# Mutating a nanobody against a bacterial ABM domain protein

The target is a bacterial ABM domain-containing protein: MYVVVFEFELDPEKGDRYFELARSLRPEAERIDGFVSVERFESLTRPGHYVSVSFWRDAAAIDRWRQHAEHRRAQAEALERNLFRDFCITVAEVARSYTLAEVEAARSEGRVGWAG

The starting binder is a 125-residue nanobody: QVQLQESGGGLVQAGGSLRLSCAASGHTKFIQDVGWFRQAPGKEREFVGAINRRFGITSYADSVKDRFTISRDNAKNTVYLEMNNLKPEDTAVYYCAAAVFIGVSTDNENNYDYWGQGTQVTVSS

Co-folded model of the target and the binder:
Amino acid sequence: MYVVVFEFELDPEKGDRYFELARSLRPEAERIDGFVSVERFESLTRPGHYVSVSFWRDAAAIDRWRQHAEHRRAQAEALERNLFRDFCITVAEVARSYTLAEVEAARSEGRVGWAG
Amino acid sequence: QVQLQESGGGLVQAGGSLRLSCAASGHTKFIQDVGWFRQAPGKEREFVGAINRRFGITSYADSVKDRFTISRDNAKNTVYLEMNNLKPEDTAVYYCAAAVFIGVSTDNENNYDYWGQGTQVTVSS
């Protein structure tokens, strides 16, 4: 399991085009064998700054997405039209992950004690 | 939108050293990784090493580990490949490559978006 963290700042005049591209690419990303999920968030303290967090089954799925023709075309457009002021990409292997539901299930079985 | 130019290649005797430079221009602030690859005549292009923008973490192919060092000068938008103890099998055209939208594998040439034209390194015995 891998996570891709894409932190980016959009140009205030040109950057709305990014969201149009991202919306059009969403179905293509979802068709990649190994795609798990994606969600985007805006910074609470720095307007125009965003993070995209996506999860992928394995590294090959990420590489297939990166090599996808429509994705490459959108990336080329974004750079040529200066949609970004800056960005950074981090790819990491997931060491562990758990949800509130999993914590609550473990608590009811006595494995994790929030309140004994 | 990124242009890369290699320099510093040439003829060197076995055991010698060379330092290659990869100068970047254009949208250089978006470069996430710079990799070095090489191609000997009649062979496929192979990974030499890479350096990452955010953390300065380097990686190297086993064949060049402990002999080659990658470093960077962000003020000059330049990445260096310092090659020591050169061997005839290091003879190749050396390419630098830049990834703006990197995948997972830094040694996969298909994860690099922009490429230089290459510089020849010839190591004589």

The site combines target strands, chiefly the stretch from R85 to E93, with helical residues between A59 and L79. Numbering is sequential along each chain and follows no antibody scheme. All structures and binding effects here are computed, and none is measured.

In the starting model, Q32 of the binder's CDR1 hydrogen-bonds to the target backbone at F87 and I89. In CDR2, R53 and R54 form salt bridges with target D86 and E7, respectively. CDR3 sets F101 and V104 against two largely hydrophobic patches, while its N111 and D113 make polar contacts around target D63 and R66. Each variant is built on the best design so far, the incumbent, and compared with it.

## F30Q

F30, in CDR1, rests against target L79, F84, D86 and F87. The F30Q variant is predicted to perform about on par with the starting design, which remains the incumbent.

Glutamine keeps the contacts with L79 and F87. Nearby, binder K29 loses its hydrogen bond to the target backbone, while binder H27 gains one to target N82, so losses and gains may roughly cancel.

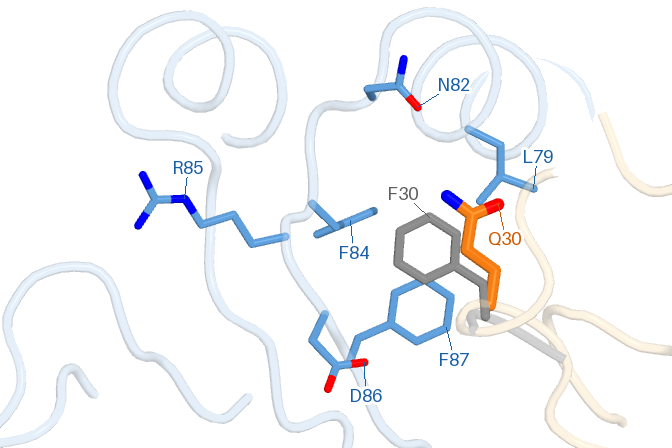
F30Q, with the old side chain in gray, the new one in orange, and target residues including L79, F84 and F87 in blue. Each close-up shows one of several predicted models, with close polar atoms joined by dashes; some don't hold up in repeat predictions, and the text doesn't count them.

## F101W

F101, in CDR3, lies against target Q75, L79 and F87 and makes a backbone hydrogen bond to R66. Modelling F101W suggests better binding, and the mutation is carried forward.

Tryptophan preserves those interactions and also reaches target F6, F84 and I89. The larger ring probably fills hydrophobic space between helix and strands that phenylalanine leaves open. Binder N110 also picks up a backbone hydrogen bond to target Q67.

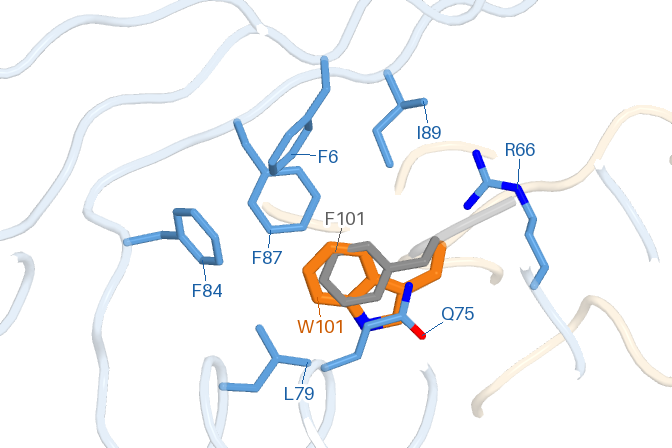
F101W among target F6, R66, Q75, L79, F84, F87 and I89.

## N110D

N110, in CDR3, meets the target through that backbone bond to Q67. With N110D, predicted affinity roughly holds, and the incumbent keeps its asparagine.

Aspartate retains the bond and adds another from its backbone to target R66. The two side chains are alike in shape and the bonds use the main chain, which may be why the charge matters little.

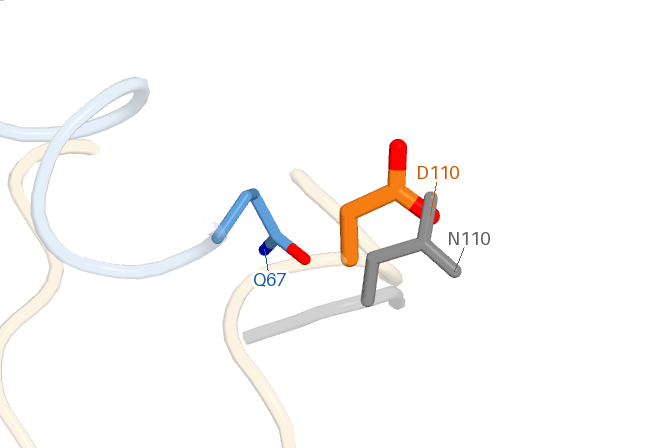
N110D beside target Q67.

## V104I

V104, in CDR3, contacts target Y2, A59 and I62, with its backbone bonded to D63. The V104I substitution reduces computed affinity and is dropped.

Isoleucine trades I62 for target V91, and binder N110 loses its bond to target Q67. The extra carbon seems to shift the contact without improving the fit.

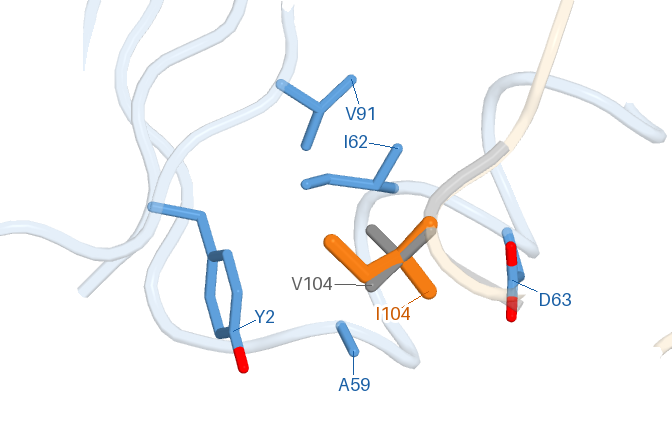
V104I with target Y2, A59, I62, D63 and V91.

## F30Y, G103L and S105N

In the incumbent, F30 covers target L79 and the stretch from F84 to F87. In CDR3, G103 only grazes target D63 and R66, and S105 grazes D63. The variant combining F30Y, G103L and S105N is predicted to perform worse than the incumbent.

Tyrosine keeps L79 and F87 and bonds to the backbone of F84. Leucine reaches target I62, R66, I89 and V91, and asparagine hydrogen-bonds to D63. However, binder V104 loses target Y2 and its backbone bond to D63. The new contacts may come at the cost of displacing the loop, though no single mutation can be blamed.

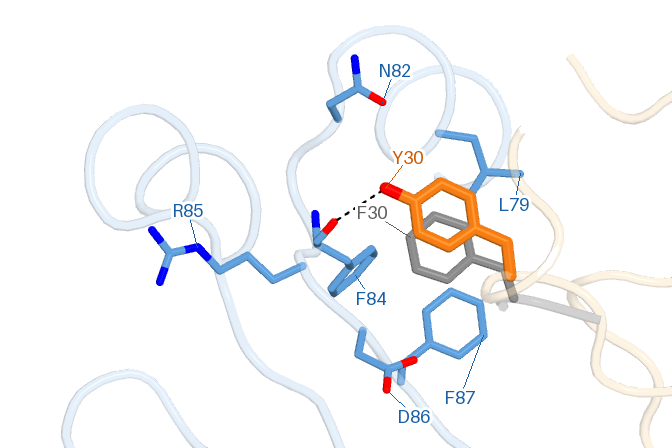
F30Y near target L79, N82 and F84 through F87.

## F30I and S105D

F30I replaces the same CDR1 ring over target L79 and F84 through F87, while S105D replaces the serine at the edge of target D63. The calculation suggests poorer binding for the pair.

Isoleucine retains only L79 and F87, and aspartate brings a negative charge close to D63. Hydrogen bonds from binder K29, V104 and N110 also disappear. Reduced packing and charge repulsion are both plausible causes, and this variant cannot separate them.

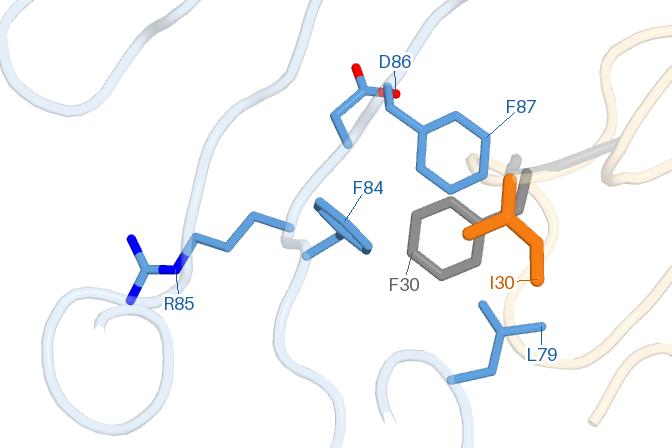
F30I against target L79 and F84 through F87.

## R54S

R54, in CDR2, forms a salt bridge with target E7, leans on C88 and hydrogen-bonds to T90. As a result of R54S, predicted affinity decreases, so arginine stays.

Serine only skims target C88, I89 and T90. It has neither the reach nor the charge to pair with E7, which probably accounts for much of the loss.

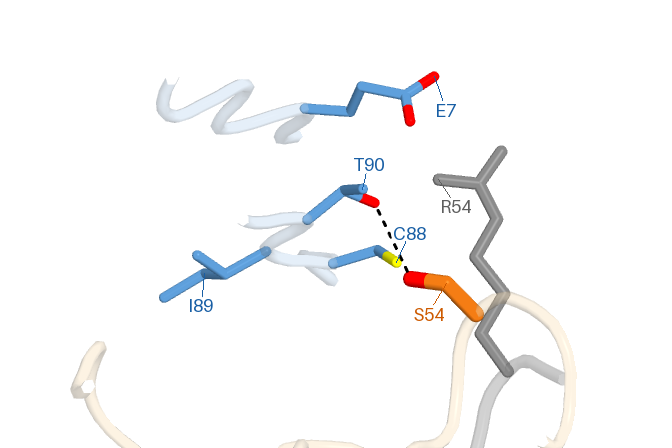
R54S with target E7, C88, I89 and T90.

## F30L, R54Q and I102V

These mutations span the three loops: F30 lies over target L79 and F84 through F87, R54 pairs with target E7, and I102 touches target I89. Together, F30L, R54Q and I102V reduce modelled affinity.

Leucine holds only D86 and F87. Glutamine stays against target C88 but loses the salt bridge and the bond to T90, while valine keeps I89 and adds target V4. Given R54S, the missing salt bridge is a reasonable suspect, although it is not isolated here.

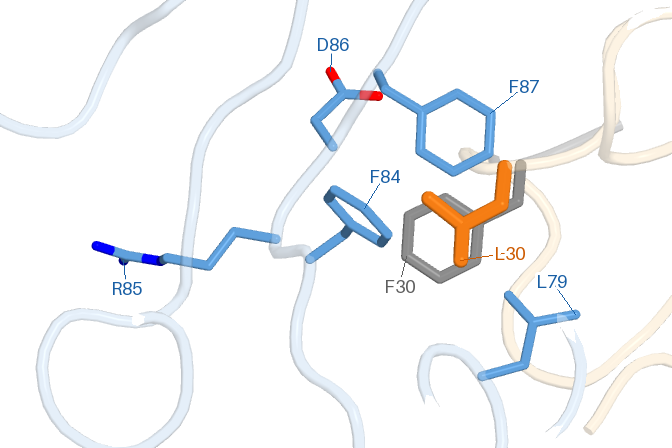
F30L beside target L79 and F84 through F87.

## K29R and V104W

K29, in CDR1, hydrogen-bonds to the backbone of target R85, and V104 sits on target Y2, A59 and I62. The variant with K29R and V104W is predicted to outperform the incumbent, and both mutations join F101W.

Arginine makes the same bond as lysine. Tryptophan keeps valine's contacts and extends to target V91 and A92, while binder S105 gains a backbone bond to target D63. A broad, flat ring may span this patch better than a branched side chain. The contacts point toward W104, but the gain belongs to the pair.

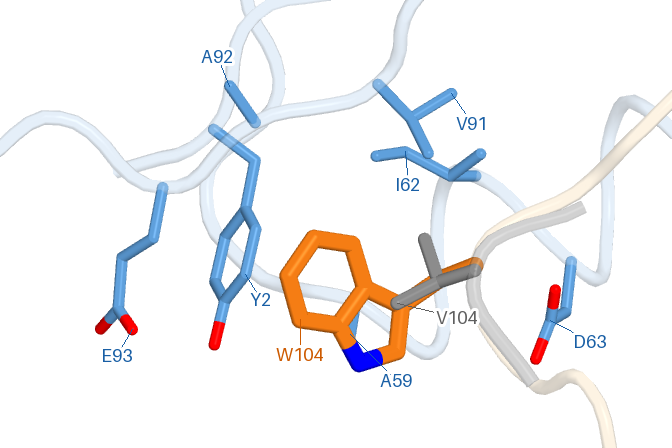
V104W with target Y2, A59, I62, D63 and V91 through E93.

## N108V

N108, in CDR3, has only a glancing contact with target Q67. Modelling N108V suggests far poorer binding, and the incumbent stands.

Valine makes no persistent target contact, and so small a direct change does not explain the result. Binder W101 loses its packing against target R66, and binder I102 loses target I89 and V91, hinting that asparagine supports the loop's conformation.

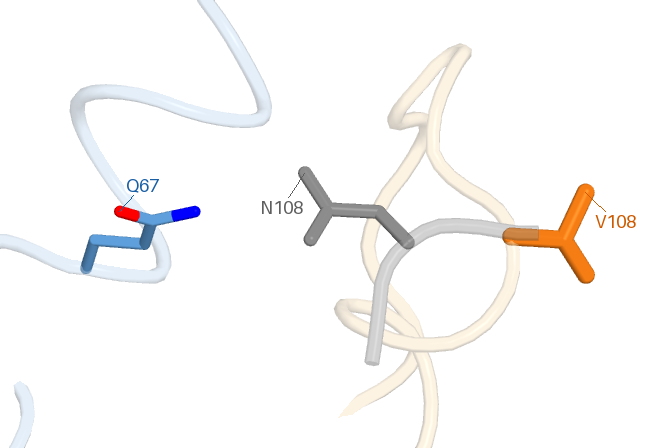
N108V near target Q67.

## H27F and S105E

H27, in CDR1, brushes target L79 and N82, while S105 now bonds to target D63 through both backbone and side chain. With H27F and S105E, expected affinity falls sharply.

Phenylalanine finds no lasting partner, and glutamate replaces serine's hydrogen bonds with a like charge next to D63. This echoes S105D and suggests repulsion, although neither acidic mutation is tested alone.

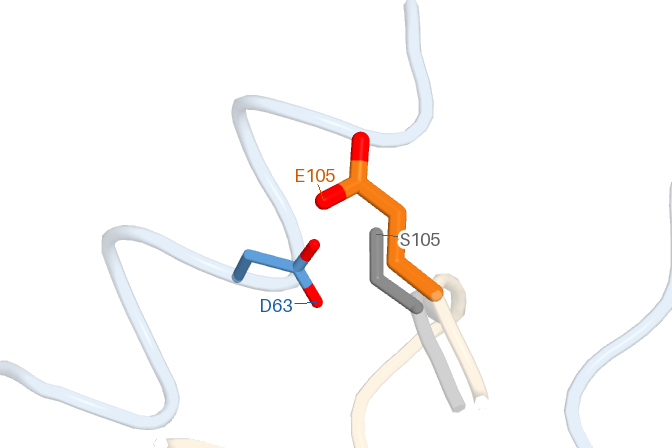
S105E beside target D63.

## V100I

V100, in CDR3, rests on target F87. The V100I substitution is approximately neutral for predicted affinity, and the incumbent is unchanged.

Isoleucine touches the same ring and nothing new. There appears to be room for the extra carbon, but little for it to do in this design.

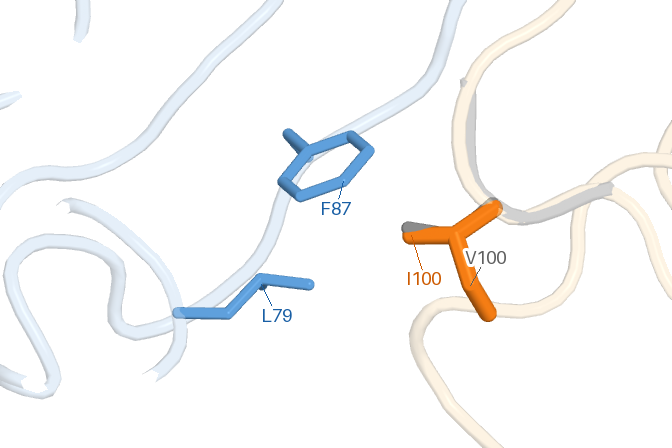
V100I with target L79 and F87.

## N110Y

In the current incumbent, N110 lies against target Q67. The N110Y variant performs worse in the prediction and is set aside.

Tyrosine makes only marginal contact with target R66 and Q67. Since aspartate is tolerated in an earlier design, a compact polar side chain may suit this position better than a bulky ring.

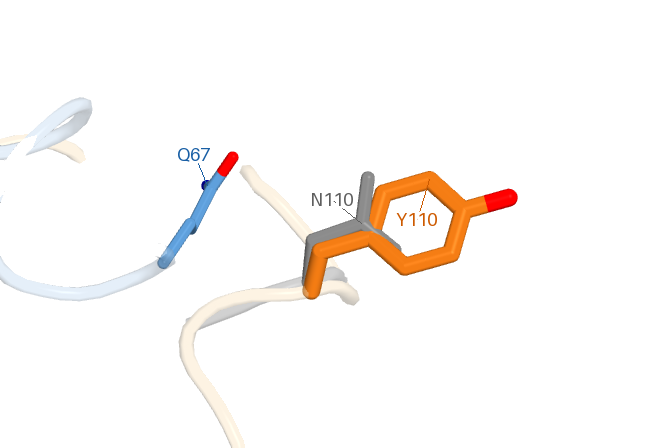
N110Y near target Q67.

## N108V, N110D and N111V

Among these CDR3 asparagines, N108 grazes target Q67, N110 rests against it, and N111 hydrogen-bonds to target D63 and Q67 and, through its backbone, to R66. Modelling N108V, N110D and N111V together suggests much poorer binding.

V108 has no stable contact, D110 makes a backbone bond to R66, and V111 gives up the asparagine's bonds. Binder W101 also loses its hold on target R66 and I89. N108V is strongly unfavorable alone and could be enough to explain this, so little can be concluded about its companions.

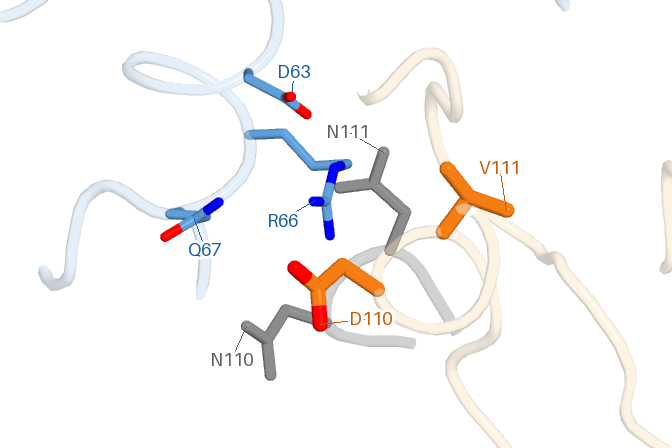
N110D and N111V with target D63, R66 and Q67.

## D33V, V100I and N111V

D33, in CDR1, has no consistent target contact. V100 touches target F87, and N111 bonds to target D63, R66 and Q67. As a result of D33V, V100I and N111V, predicted affinity increases, and all three are carried forward.

I100 now reaches target L79 as well as F87. V33 still makes no regular contact, and V111 merely brushes Q67, so the contacts do not readily explain the gain. The valines might alter loop conformation or lower the cost of stripping water from polar groups. V100I is neutral alone, and no one mutation can take the credit.

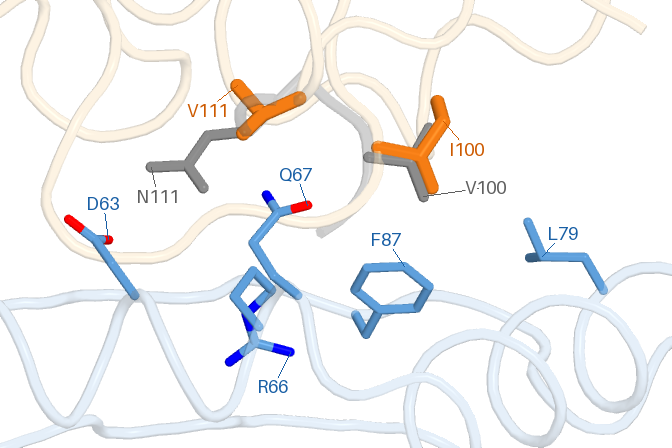
V100I and N111V with target D63, R66, Q67, L79 and F87.

## G103E

G103 lies between the tryptophans at 101 and 104, lightly touching target I62, D63, R66 and V91. The G103E substitution greatly reduces computed affinity, and glycine stays.

Glutamate presses against I62 and R66, but binder W104 and S105 both lose their backbone bonds to D63. The bond from position 104 also vanishes in the variant containing G103L. A sizeable side chain here probably pushes the loop away from D63, and a negative charge may add to the penalty.

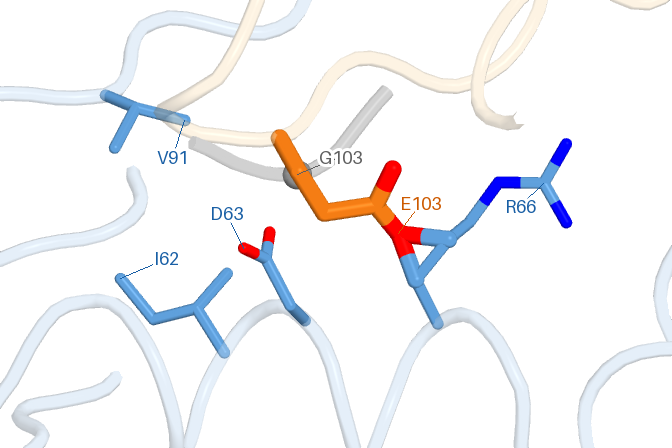
G103E among target I62, D63, R66 and V91.

## R29I and W104I

R29 bonds to the backbone of target R85, and W104 covers target Y2, A59, V91 and A92. The variant with R29I and W104I is predicted to perform far worse than the incumbent.

The I29 side chain cannot donate a hydrogen bond. I104 gains target I62 but loses A92, and neighboring S105 loses its bonds to target D63. Isoleucine again looks like a poor fit at 104, though the lost CDR1 bond may contribute too.

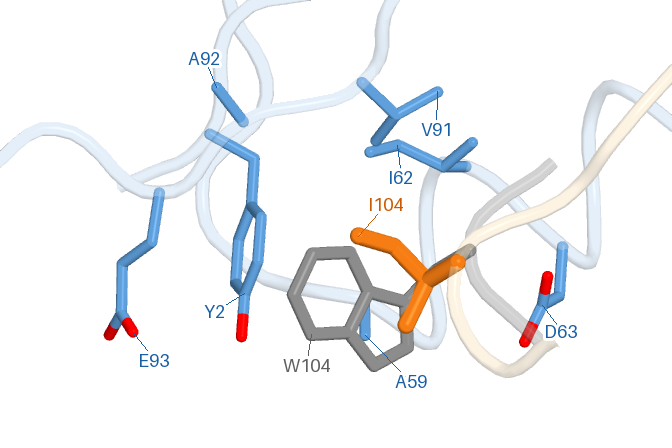
W104I with target Y2, A59, I62, D63 and V91 through E93.

## F55M

F55, in CDR2, makes only slight contact with target T90. Modelling F55M suggests poorer binding, so phenylalanine is kept.

Methionine has no sustained contact with the target. That small difference explains little, though the ring may help organize the loop carrying R53 and R54.

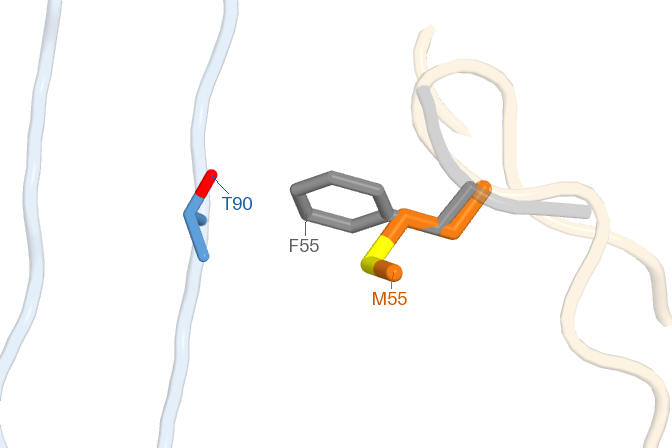
F55M near target T90.

## The resulting design

The best design carries K29R, D33V, V100I, F101W, V104W and N111V. It is predicted to bind far better than the starting nanobody, with moderate confidence in the modelled interface.

Its sequence is: QVQLQESGGGLVQAGGSLRLSCAASGHTRFIQVVGWFRQAPGKEREFVGAINRRFGITSYADSVKDRFTISRDNAKNTVYLEMNNLKPEDTAVYYCAAAIWIGWSTDNENVYDYWGQGTQVTVSS

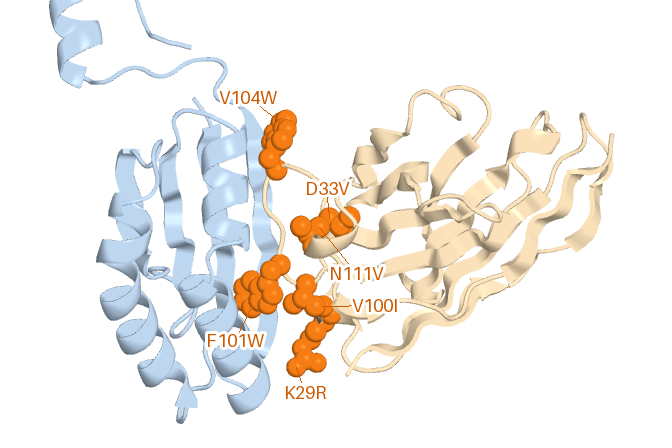
The whole final complex, with the target in pale blue, the binder in pale orange and the side chains that differ from the start as orange spheres.

## What this target wants from a binder

The predictions favor large aromatic side chains at two CDR3 positions. W101 fills the patch around target F6, L79, F84, F87 and I89, and is the only improvement isolated by a single mutation. W104, which arrives with R29, covers target Y2, A59, V91 and A92. Aliphatic residues at binder positions 100 and 102 extend the packing, while glycine at 103 and serine at 105 appear to keep the loop bonded to target D63.

Along the target's strands, the models favor keeping binder R54 paired with E7, and a long hydrogen-bond donor at binder position 29 for the R85 backbone. Binder Q32 and R53 also maintain polar contacts there, although neither is tested by mutation. Position 30 accepts phenylalanine or glutamine.

The predictions argue against acidic residues near target D63, bulk at binder position 103, isoleucine at 104 and tyrosine at 110. They also favor retaining binder N108 and F55, whose tested replacements lower expected affinity even though both residues have little direct contact with the target.